Designing a minibinder against Cro protein

The target is Cro protein: MGLPRVSQYGIWQELRVIRTKDGHSLSSLAKAAGISLAYLSDLENGHRWPNATQLKKLAMALNCPMSVLERHRNVDSEGGSVAFRQLVADVVAEELERRAS

The starting design is an 86-residue, three-helix minibinder: PSEAERQAMYEELAKRLIRKTKDFHNVPEYSPEVEALLDELEAVNILLFKAIDEGDEVATEAKLNEGGKVFTKIEKQVAKDNLANQ

Co-folded model of the target and the binder:
């Protein structure tokens, strides 16, 4: 087991808060939304950015408006945090590549 | 791998991340303020890579946030230093 993938976008706080308040596991929400568990995990943990279809499916499954769930990029004061996370991801990816060679 | 080998790996990865940070910000040749912030970031980086390697998601997120804050301080200090050099 090597180093895990570091998330590029960070935790999708809106999704996590609403999901846990509704008592959904990732598995139960994935089933309800028609999204694979692995892909939903990637979305919530920030390895992928949600598209409009996925946002709609999740909002319907959570019985909430899309606007409440919509993920916003934190570019201003957190622009350095996004950049830092990308550099961390780069170091991890390079190390995994080095081990594979 | 042994604990010593893992610790050496975290330290090497932490230094690599510092090099990338310096490149990202175009750090001036001499800035003791930035150097102090880079030392602070390096300490955070060591703990970050340890948390990542151990699969500790809570600690990983905490250290990513902590490192991001120091990274932003570096950005601001570099901008300040660059204005002073004009």
């Amino acid at each position: 087991m090597g180093l895990p993938r570091v998330s590029q976008y960070g935790i999708w706080q809106e999704l996590r808060v609403i999901r846990t308040k509704d008592g959904h596991s990732l598995s139960s929400l994935a089933k309800a939304a028609g999204i694979s568990l692995a892909y939903l995990s990637d979305l919530e943990n920030g390895h992928r950015w949600p598209n409009a279809t996925q946002l709609k499916k999740l909002a319907m499954a959570l019985n909430c408006p899309m606007s409440v769930l919509e993920r916003h990029r934190n570019v201003d004061s957190e622009g350095g945090s996004v950049a830092f996370r990308q550099l961390v991801a780069d170091v991890v990816a390079e190390e995994l590549e080095r081990r594979a060679s | 791998p042994s604990e010593a080998e893992r610790q050496a790996m975290y330290e090497e990865l932490a230094k690599r991340l510092i090099r990338k940070t310096k490149d990202f910000h175009n750090v001036p040749e001499y800035s003791p303020e930035v150097e102090a912030l880079l030392d602070e970031l390096e300490a955070v980086n060591i703990l970050l890579f340890k948390a990542i390697d151990e699969g500790d998601e809570v600690a990983t997120e905490a250290k990513l946030n902590e490192g991001g804050k120091v990274f932003t301080k570096i950005e601001k200090q570099v901008a300040k230093d660059n204005l002073a050099n004009q």

The starting site centers on a helix near the target's C-terminus. Target Phe84, Leu87, Val88 and Val91 form a hydrophobic stripe, covered by binder residues including Leu13, Leu17, Leu41, Leu48, Phe49 and Phe71. Alongside it, target Arg85, Glu94 and Glu95 form salt bridges with binder Glu61, Lys20 and Arg16, respectively.

Every structure and binding effect here is a computed prediction, not a measurement. Each variant mutates the current lead, meaning the best binder so far, and is compared with it. Mutations carry forward only when a variant becomes the lead.

The first variant has valine in place of Ile52, methionine in place of Glu61 and isoleucine in place of Phe71. The predicted verdict is a large loss. The original residues touch the target's N-terminal segment, Arg85 and the stripe. The variant cannot be placed reliably, so its contacts offer no explanation.

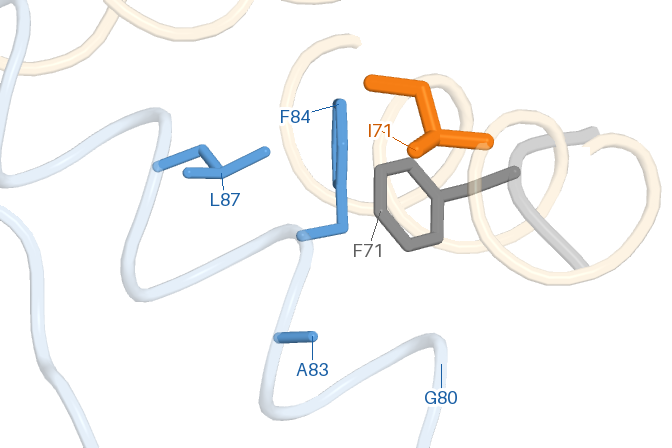
Isoleucine (orange) in place of Phe71 (gray), overlaid on the earlier pose, with target Gly80, Ala83, Phe84 and Leu87 (blue). The close-ups each come from a single predicted structure, whose polar contacts are dashed; only those that persist from model to model count as bonds in the text.

For this binder, arginine in place of Met9, phenylalanine in place of His25 and histidine in place of Phe71 are predicted to help binding. In helix 1, Met9 only grazes target Glu95, whereas Arg9 forms a salt bridge with it, plausibly outweighing repulsion from target Arg98. His71 stays against target Phe84 but leaves Leu87, and position 25 has no stable partner either way. All three enter the current lead.

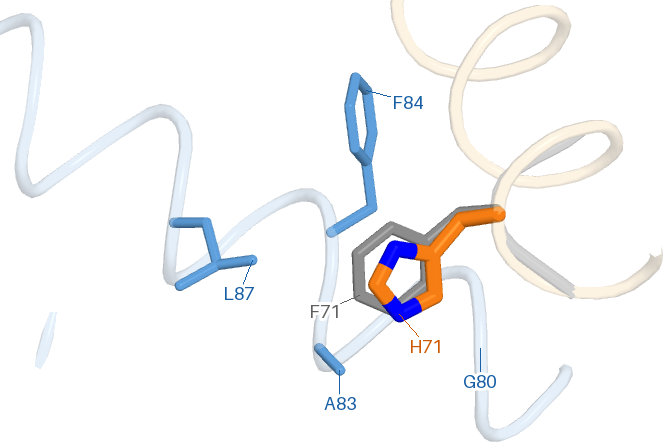
Histidine in place of Phe71, with target Gly80, Ala83, Phe84 and Leu87.

According to the prediction, threonine in place of Asn65, isoleucine in place of Ala79 and arginine in place of Asn82 leave the binder about as good at holding the target. All lie in helix 3. Thr65 preserves the hydrogen bond to target Arg85 and adds contact with Glu78, while positions 79 and 82 remain unengaged. The lead stands.

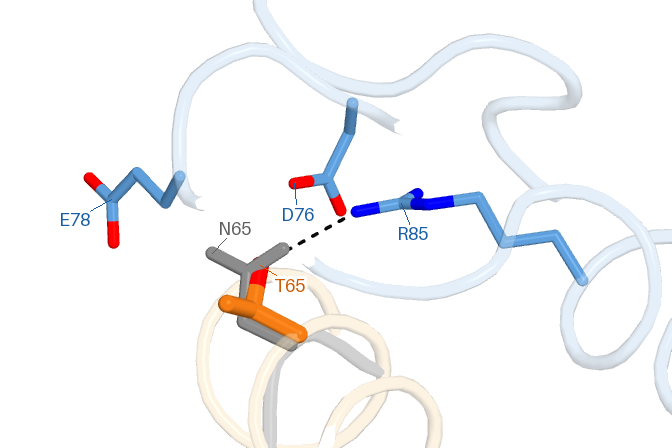
Threonine in place of Asn65, with target Asp76, Glu78 and Arg85.

Next come glutamate in place of Phe24, glutamate in place of Val27 and isoleucine in place of Ala79. The predicted verdict is a gain. The pose shifts, and position 24 in helix 1 trades hydrophobic contact with target Ala83 and Leu87 for a hydrogen bond to target Tyr9 and a salt bridge with Arg73. Previously idle positions join in: loop residue Glu27 hydrogen-bonds to the backbone of target Ala52, and Ile79 meets target Glu70. The broader footprint probably explains the gain, and this becomes the current lead.

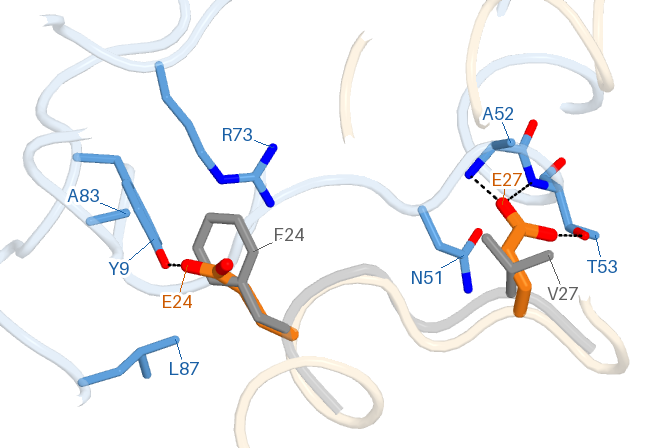
Glutamates in place of Phe24 and Val27, with target Tyr9, Asn51, Ala52, Arg73, Ala83 and Leu87.

For this binder, tyrosine in place of Glu24, isoleucine in place of Val44 and arginine in place of Asn82 are expected to hinder binding. Uncharged Tyr24 leaves target Tyr9 and Arg73 for His72, Ala83 and Leu87, and the binder shifts, breaking its loop's hydrogen bonds to target Asn51 and Ala52. Position 44 stays outside the interface, and position 82 slips off target Ala52. Losing the glutamate is a plausible cause.

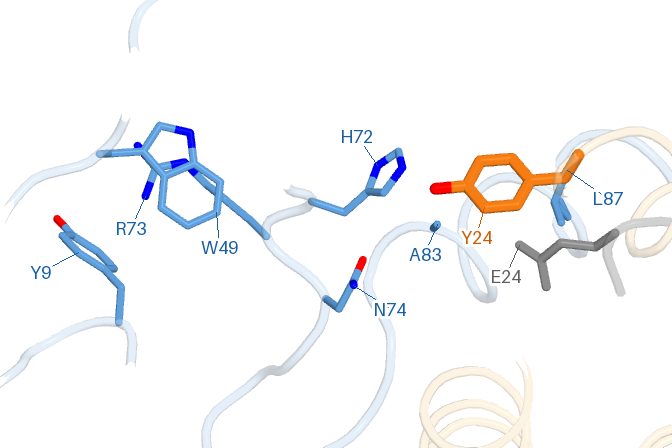
Tyrosine in place of Glu24, with target Tyr9, His72, Arg73, Ala83 and Leu87.

According to the prediction, arginine in place of Asn82, alone, makes the binder better at holding the target. Asparagine touches only target Ala52, while the longer arginine also reaches Leu55 and Met66 and pairs its charge with Glu70. Arg82 joins the current lead. The same mutation lacks these contacts in its earlier appearances, which suggests that its value depends on a pose that brings this patch within reach.

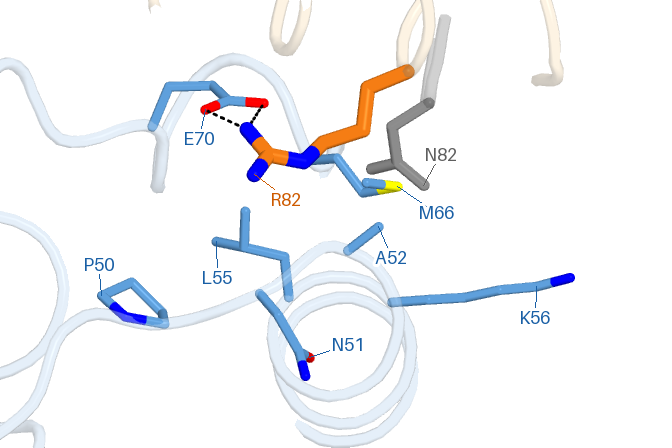
Arginine in place of Asn82, with target Ala52, Leu55, Met66 and Glu70.

With methionine in place of Lys20, tyrosine in place of Phe25 and arginine in place of Ile79, the computed verdict is a large loss. Met20 lies on the stripe but cannot keep lysine's salt bridge to target Glu94, while Tyr25 stays against target Arg73. Arg79 gains a salt bridge to target Glu70, yet binder Glu75 loses its own to target Arg73. The new pairing apparently does not repay the broken ones.

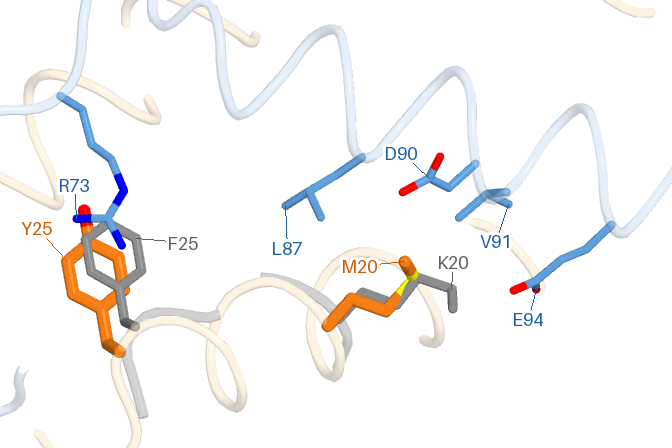
Methionine in place of Lys20 and tyrosine in place of Phe25, with target Arg73, Leu87, Val91 and Glu94.

For this binder, arginine in place of Glu24, aspartate in place of Asn26 and serine in place of Gln86 severely hinder predicted binding. The pose shifts, and Arg24 ends up at target Ala83, perhaps repelled by glutamate's former partner, target Arg73. Asp26 loses the loop's hydrogen bonds to target Tyr39 and Asn51, and terminal Ser86 lets go of target Met66.

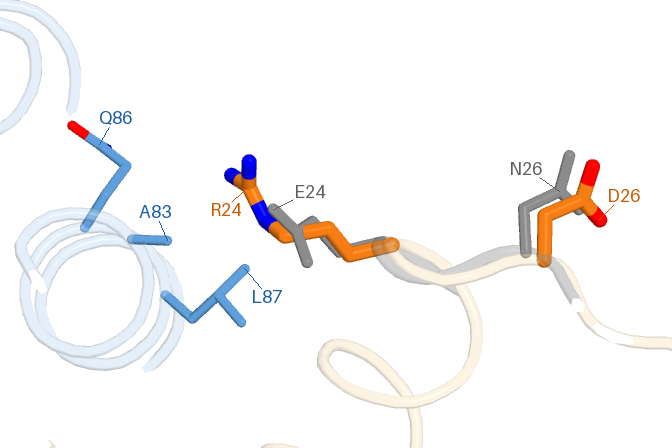
Arginine in place of Glu24 and aspartate in place of Asn26, with target Ala83, Gln86 and Leu87.

According to the prediction, proline in place of Leu13 and glutamate in place of Leu17 make the binder far worse at holding the target. Both helix 1 leucines cover the stripe, and no trustworthy pose emerges without them. Proline likely disrupts the helix, while glutamate would bury a charge against hydrophobic side chains.

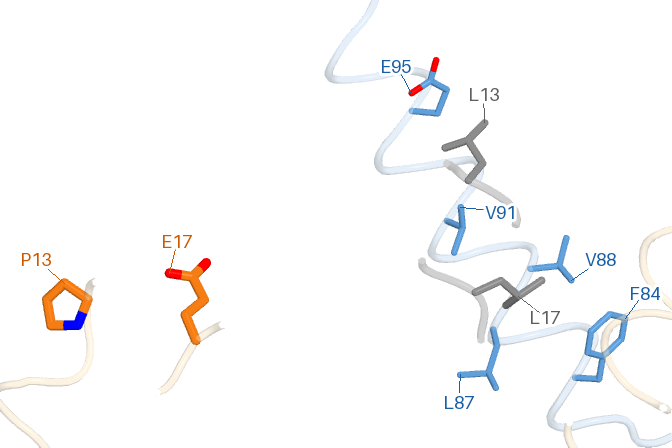
Proline in place of Leu13 and glutamate in place of Leu17, overlaid on the earlier pose, with target Phe84, Leu87, Val88, Val91 and Glu95.

For histidine in place of Phe25, the predicted verdict is a loss. Either ring rests against target Arg73, though neighboring binder Glu24 loses touch with target Leu87. The contacts explain little here, but the larger, less polar phenylalanine may cover the arginine side chain better.

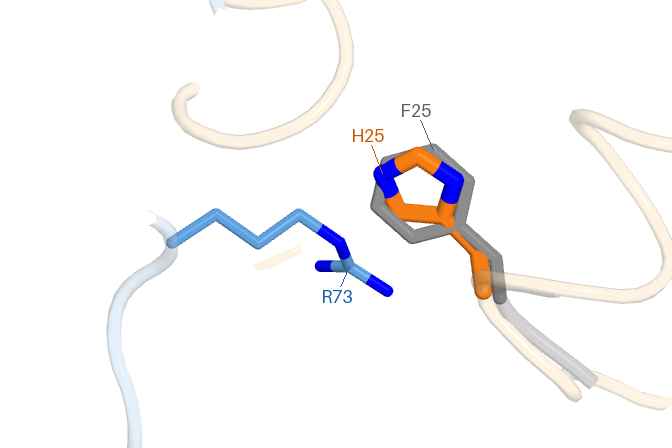
Histidine in place of Phe25, with target Arg73.

For this binder, glutamine in place of Glu27, phenylalanine in place of Leu41 and glycine in place of Arg82 greatly hinder modeled binding. Phe41 in helix 2 still meets target Phe84, but glycine has no side chain to reach the patch around target Glu70, and Gln27 leaves target Asn51 and Ala52. The pose shifts and binder Glu24 loses its polar partners, suggesting that these outlying contacts support one another.

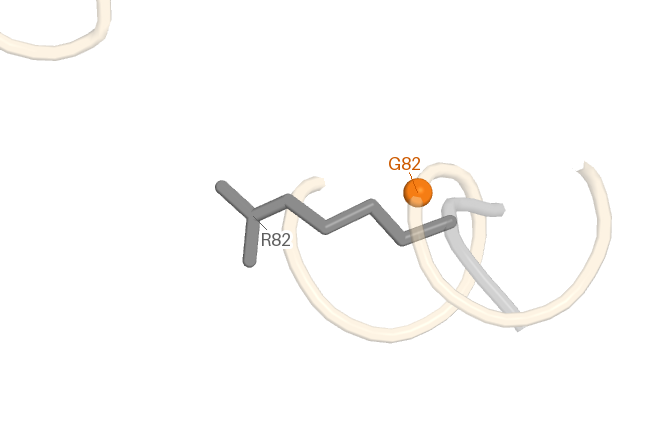
Glycine in place of Arg82, with no target residue near enough to draw.

According to the prediction, serine in place of Thr72 and tyrosine in place of Glu75 leave the binder with a much weaker hold. In helix 3, Ser72 drops threonine's hydrogen bond to the backbone of target Ser81. Tyr75 finds a hydrogen bond to target Glu14 but surrenders the salt bridge and backbone hydrogen bond to target Arg73, which again seems to favor an acidic partner.

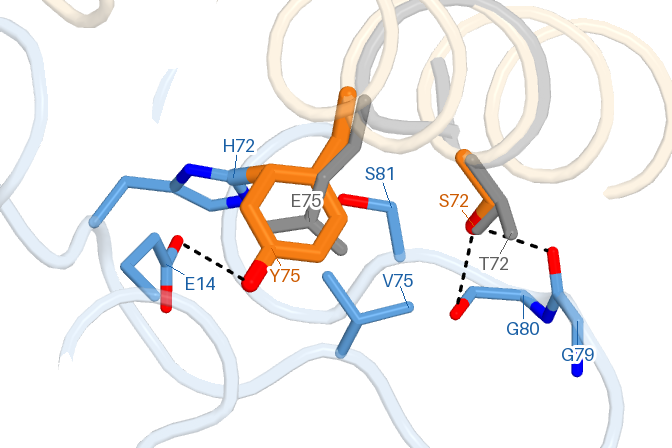
Serine in place of Thr72 and tyrosine in place of Glu75, with target Glu14, His72, Val75 and Ser81.

With lysine in place of Arg9 and tyrosine in place of Phe25, the computed verdict is a large loss. Lys9 keeps the salt bridge to target Glu95, and Tyr25 still leans on target Arg73, so local contacts do not explain the drop. Farther away, binder Asn26 loses its hydrogen bond to target Tyr39, and binder Asp53 its salt bridge to target Arg99.

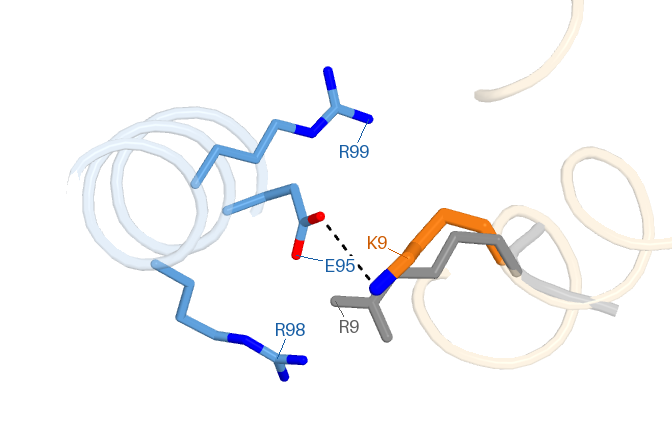
Lysine in place of Arg9, with target Glu95, Arg98 and Arg99.

For this binder, tyrosine in place of Gln86 is predicted to hinder binding. At the C-terminus, the ring keeps contact with target Met66 and adds Lys56, but binder Glu24 parts from target Leu87 and binder Asn26 from target Tyr39. Extra bulk at this edge may unsettle the fit elsewhere.

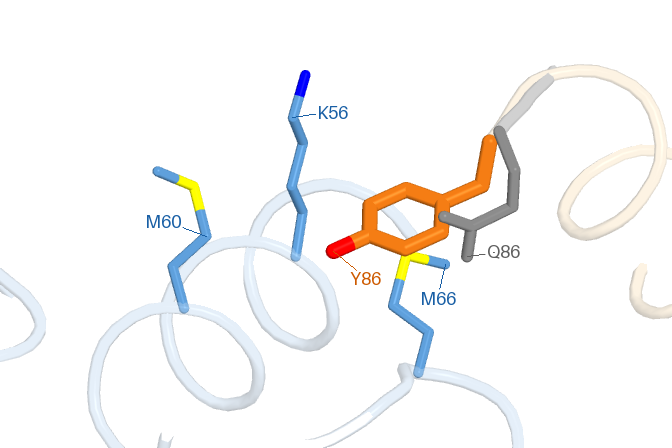
Tyrosine in place of binder Gln86, with target Lys56, Met60 and Met66.

According to the prediction, tryptophan in place of Arg9, isoleucine in place of Phe49 and threonine in place of Arg82 make the binder far worse at holding the target. Trp9 reduces the salt bridge with target Glu95 to a hydrogen bond, Ile49 in helix 2 withdraws from target Val91, and Thr82 falls short of target Leu55 and Glu70. Lost charge and lost reach probably both contribute.

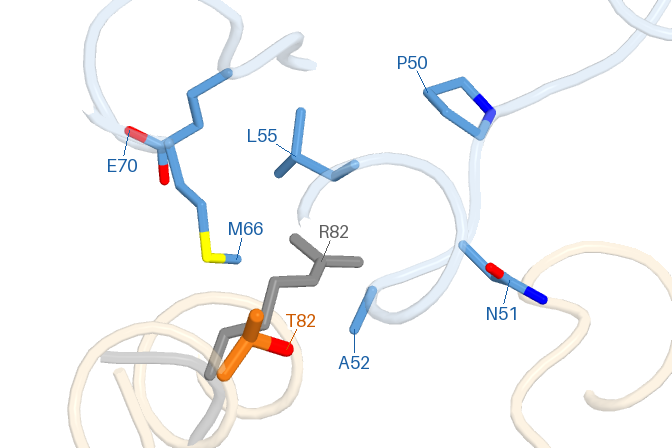
Threonine in place of Arg82, with target Ala52, Leu55, Met66 and Glu70.

Another variant puts leucine in place of Gly67, tyrosine in place of His71 and tryptophan in place of Arg82. The predicted verdict is a large loss. In the lead, Gly67 skims target Phe84, His71 hydrogen-bonds to target Ser81, and Arg82 pairs with target Glu70. Larger side chains may crowd this face of helix 3, but there is no dependable pose to check.

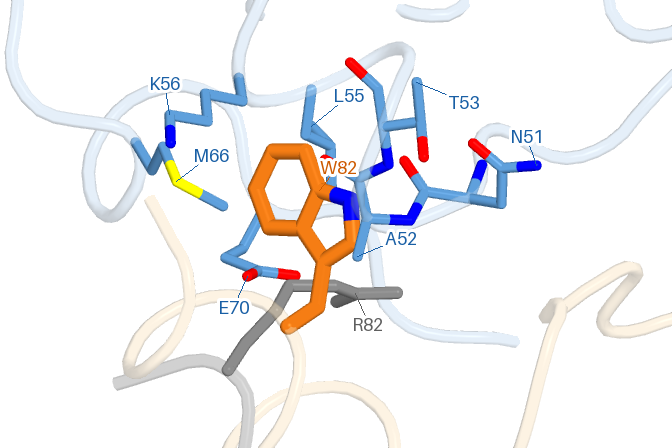
Tryptophan in place of Arg82, overlaid on the earlier pose, with target Ala52, Leu55, Met66 and Glu70.

For this binder, tryptophan in place of Leu64 and leucine in place of Thr72 are expected to help binding. Trp64 retains leucine's contacts with target Arg85 and Val88, spreads onto Phe84 and Ala89, and hydrogen-bonds to the Arg85 backbone. Leu72 exchanges a hydrogen bond for packing against target Val75, Gly80 and Ser81. Helix 3 probably buries more surface, though neither mutation can be credited alone. Both enter the current lead.

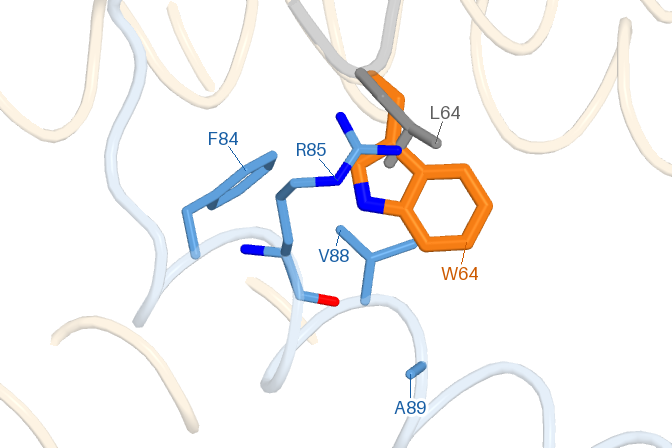
Tryptophan in place of Leu64, with target Phe84, Arg85, Val88 and Ala89.

According to the prediction, phenylalanine in place of Leu48, glutamine in place of Asn65 and tyrosine in place of Ile79 greatly weaken the binder's hold. Phe48 extends from target Val88 to Val92 and Tyr79 stays on target Glu70, but Gln65 loses the hydrogen bond to target Arg85. Binder Leu13 and Leu17 also give up parts of the stripe, as though the added bulk pushes helix 1 away.

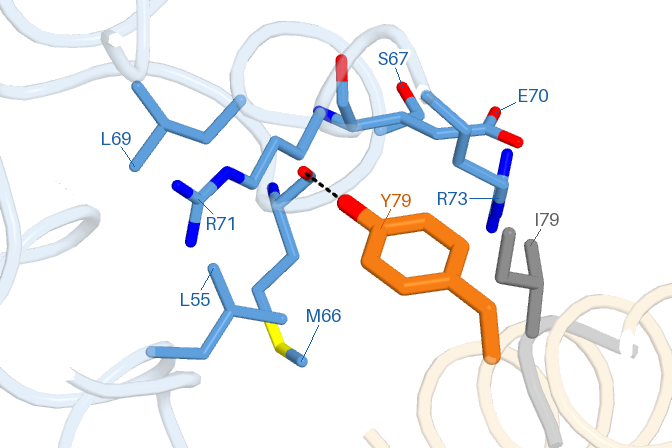
Tyrosine in place of Ile79, with target Leu55, Met66, Glu70 and Arg73.

With histidine in place of Phe25 and isoleucine in place of Phe49, the computed verdict is a large loss. His25 only brushes target Arg73, Ile49 no longer reaches target Val91, and binder Glu24 and Trp64 lose their hydrogen bonds. Both phenylalanines seem to fill space that the smaller replacements cannot.

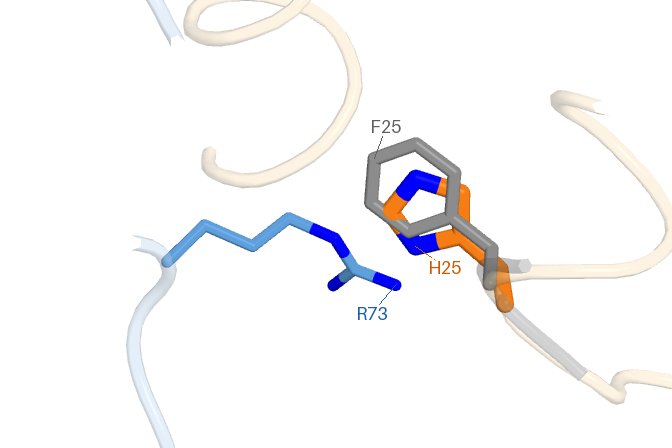
Histidine in place of Phe25, beside target Arg73.

The best design overall is the lead carrying Arg9, Glu24, Phe25, Glu27, Trp64, His71, Leu72, Ile79 and Arg82. It is predicted to be far better than the start, and its interface is modeled with confidence.

Its sequence is: PSEAERQARYEELAKRLIRKTKDEFNEPEYSPEVEALLDELEAVNILLFKAIDEGDEVATEAKWNEGGKVHLKIEKQVIKDRLANQ

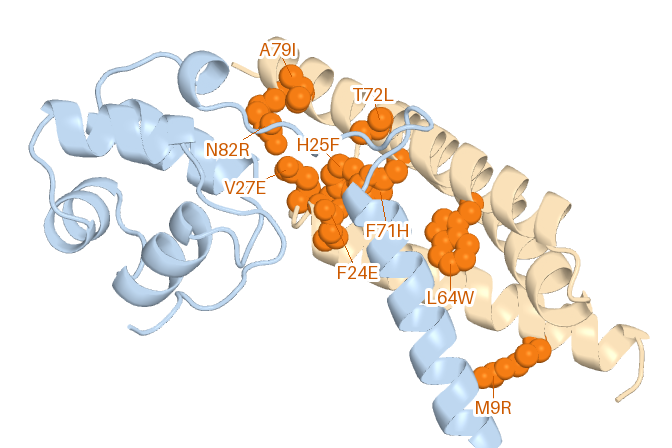
The final complex, with the target pale blue, the binder pale orange and side chains that differ from the start as orange spheres.

Against this target, the predictions favor hydrophobic cover for the stripe from Phe84 to Val91, supplied by binder Leu13, Leu17, Leu41, Leu48, Phe49 and a large aromatic at 64. Around it they favor complementary charges: basic residues at binder positions 9, 16 and 20 for target Glu94 and Glu95, and acids at binder positions 53 and 61 for target Arg99 and Arg85.

They also favor reaching beyond that helix. Target Arg73 suits glutamates at binder positions 24 and 75, with phenylalanine at 25. Binder Asn26 and Glu27 provide hydrogen bonds around target Asn51, while binder Asn65, His71 and Leu72 follow the target loop from Val75 to Ser81. A long, positive arginine at binder position 82 serves target Glu70 and its hydrophobic neighbors. Of the retained mutations, only Arg82 and Phe25 are supported by single-mutation comparisons.

The predictions disfavor variants that put proline or a buried charge on the stripe, remove these salt bridges, shrink position 25 or 49, or place tyrosine at 25 or 86. Added bulk is favored only where the surrounding interface largely survives it, since a new contact often comes at the cost of established ones.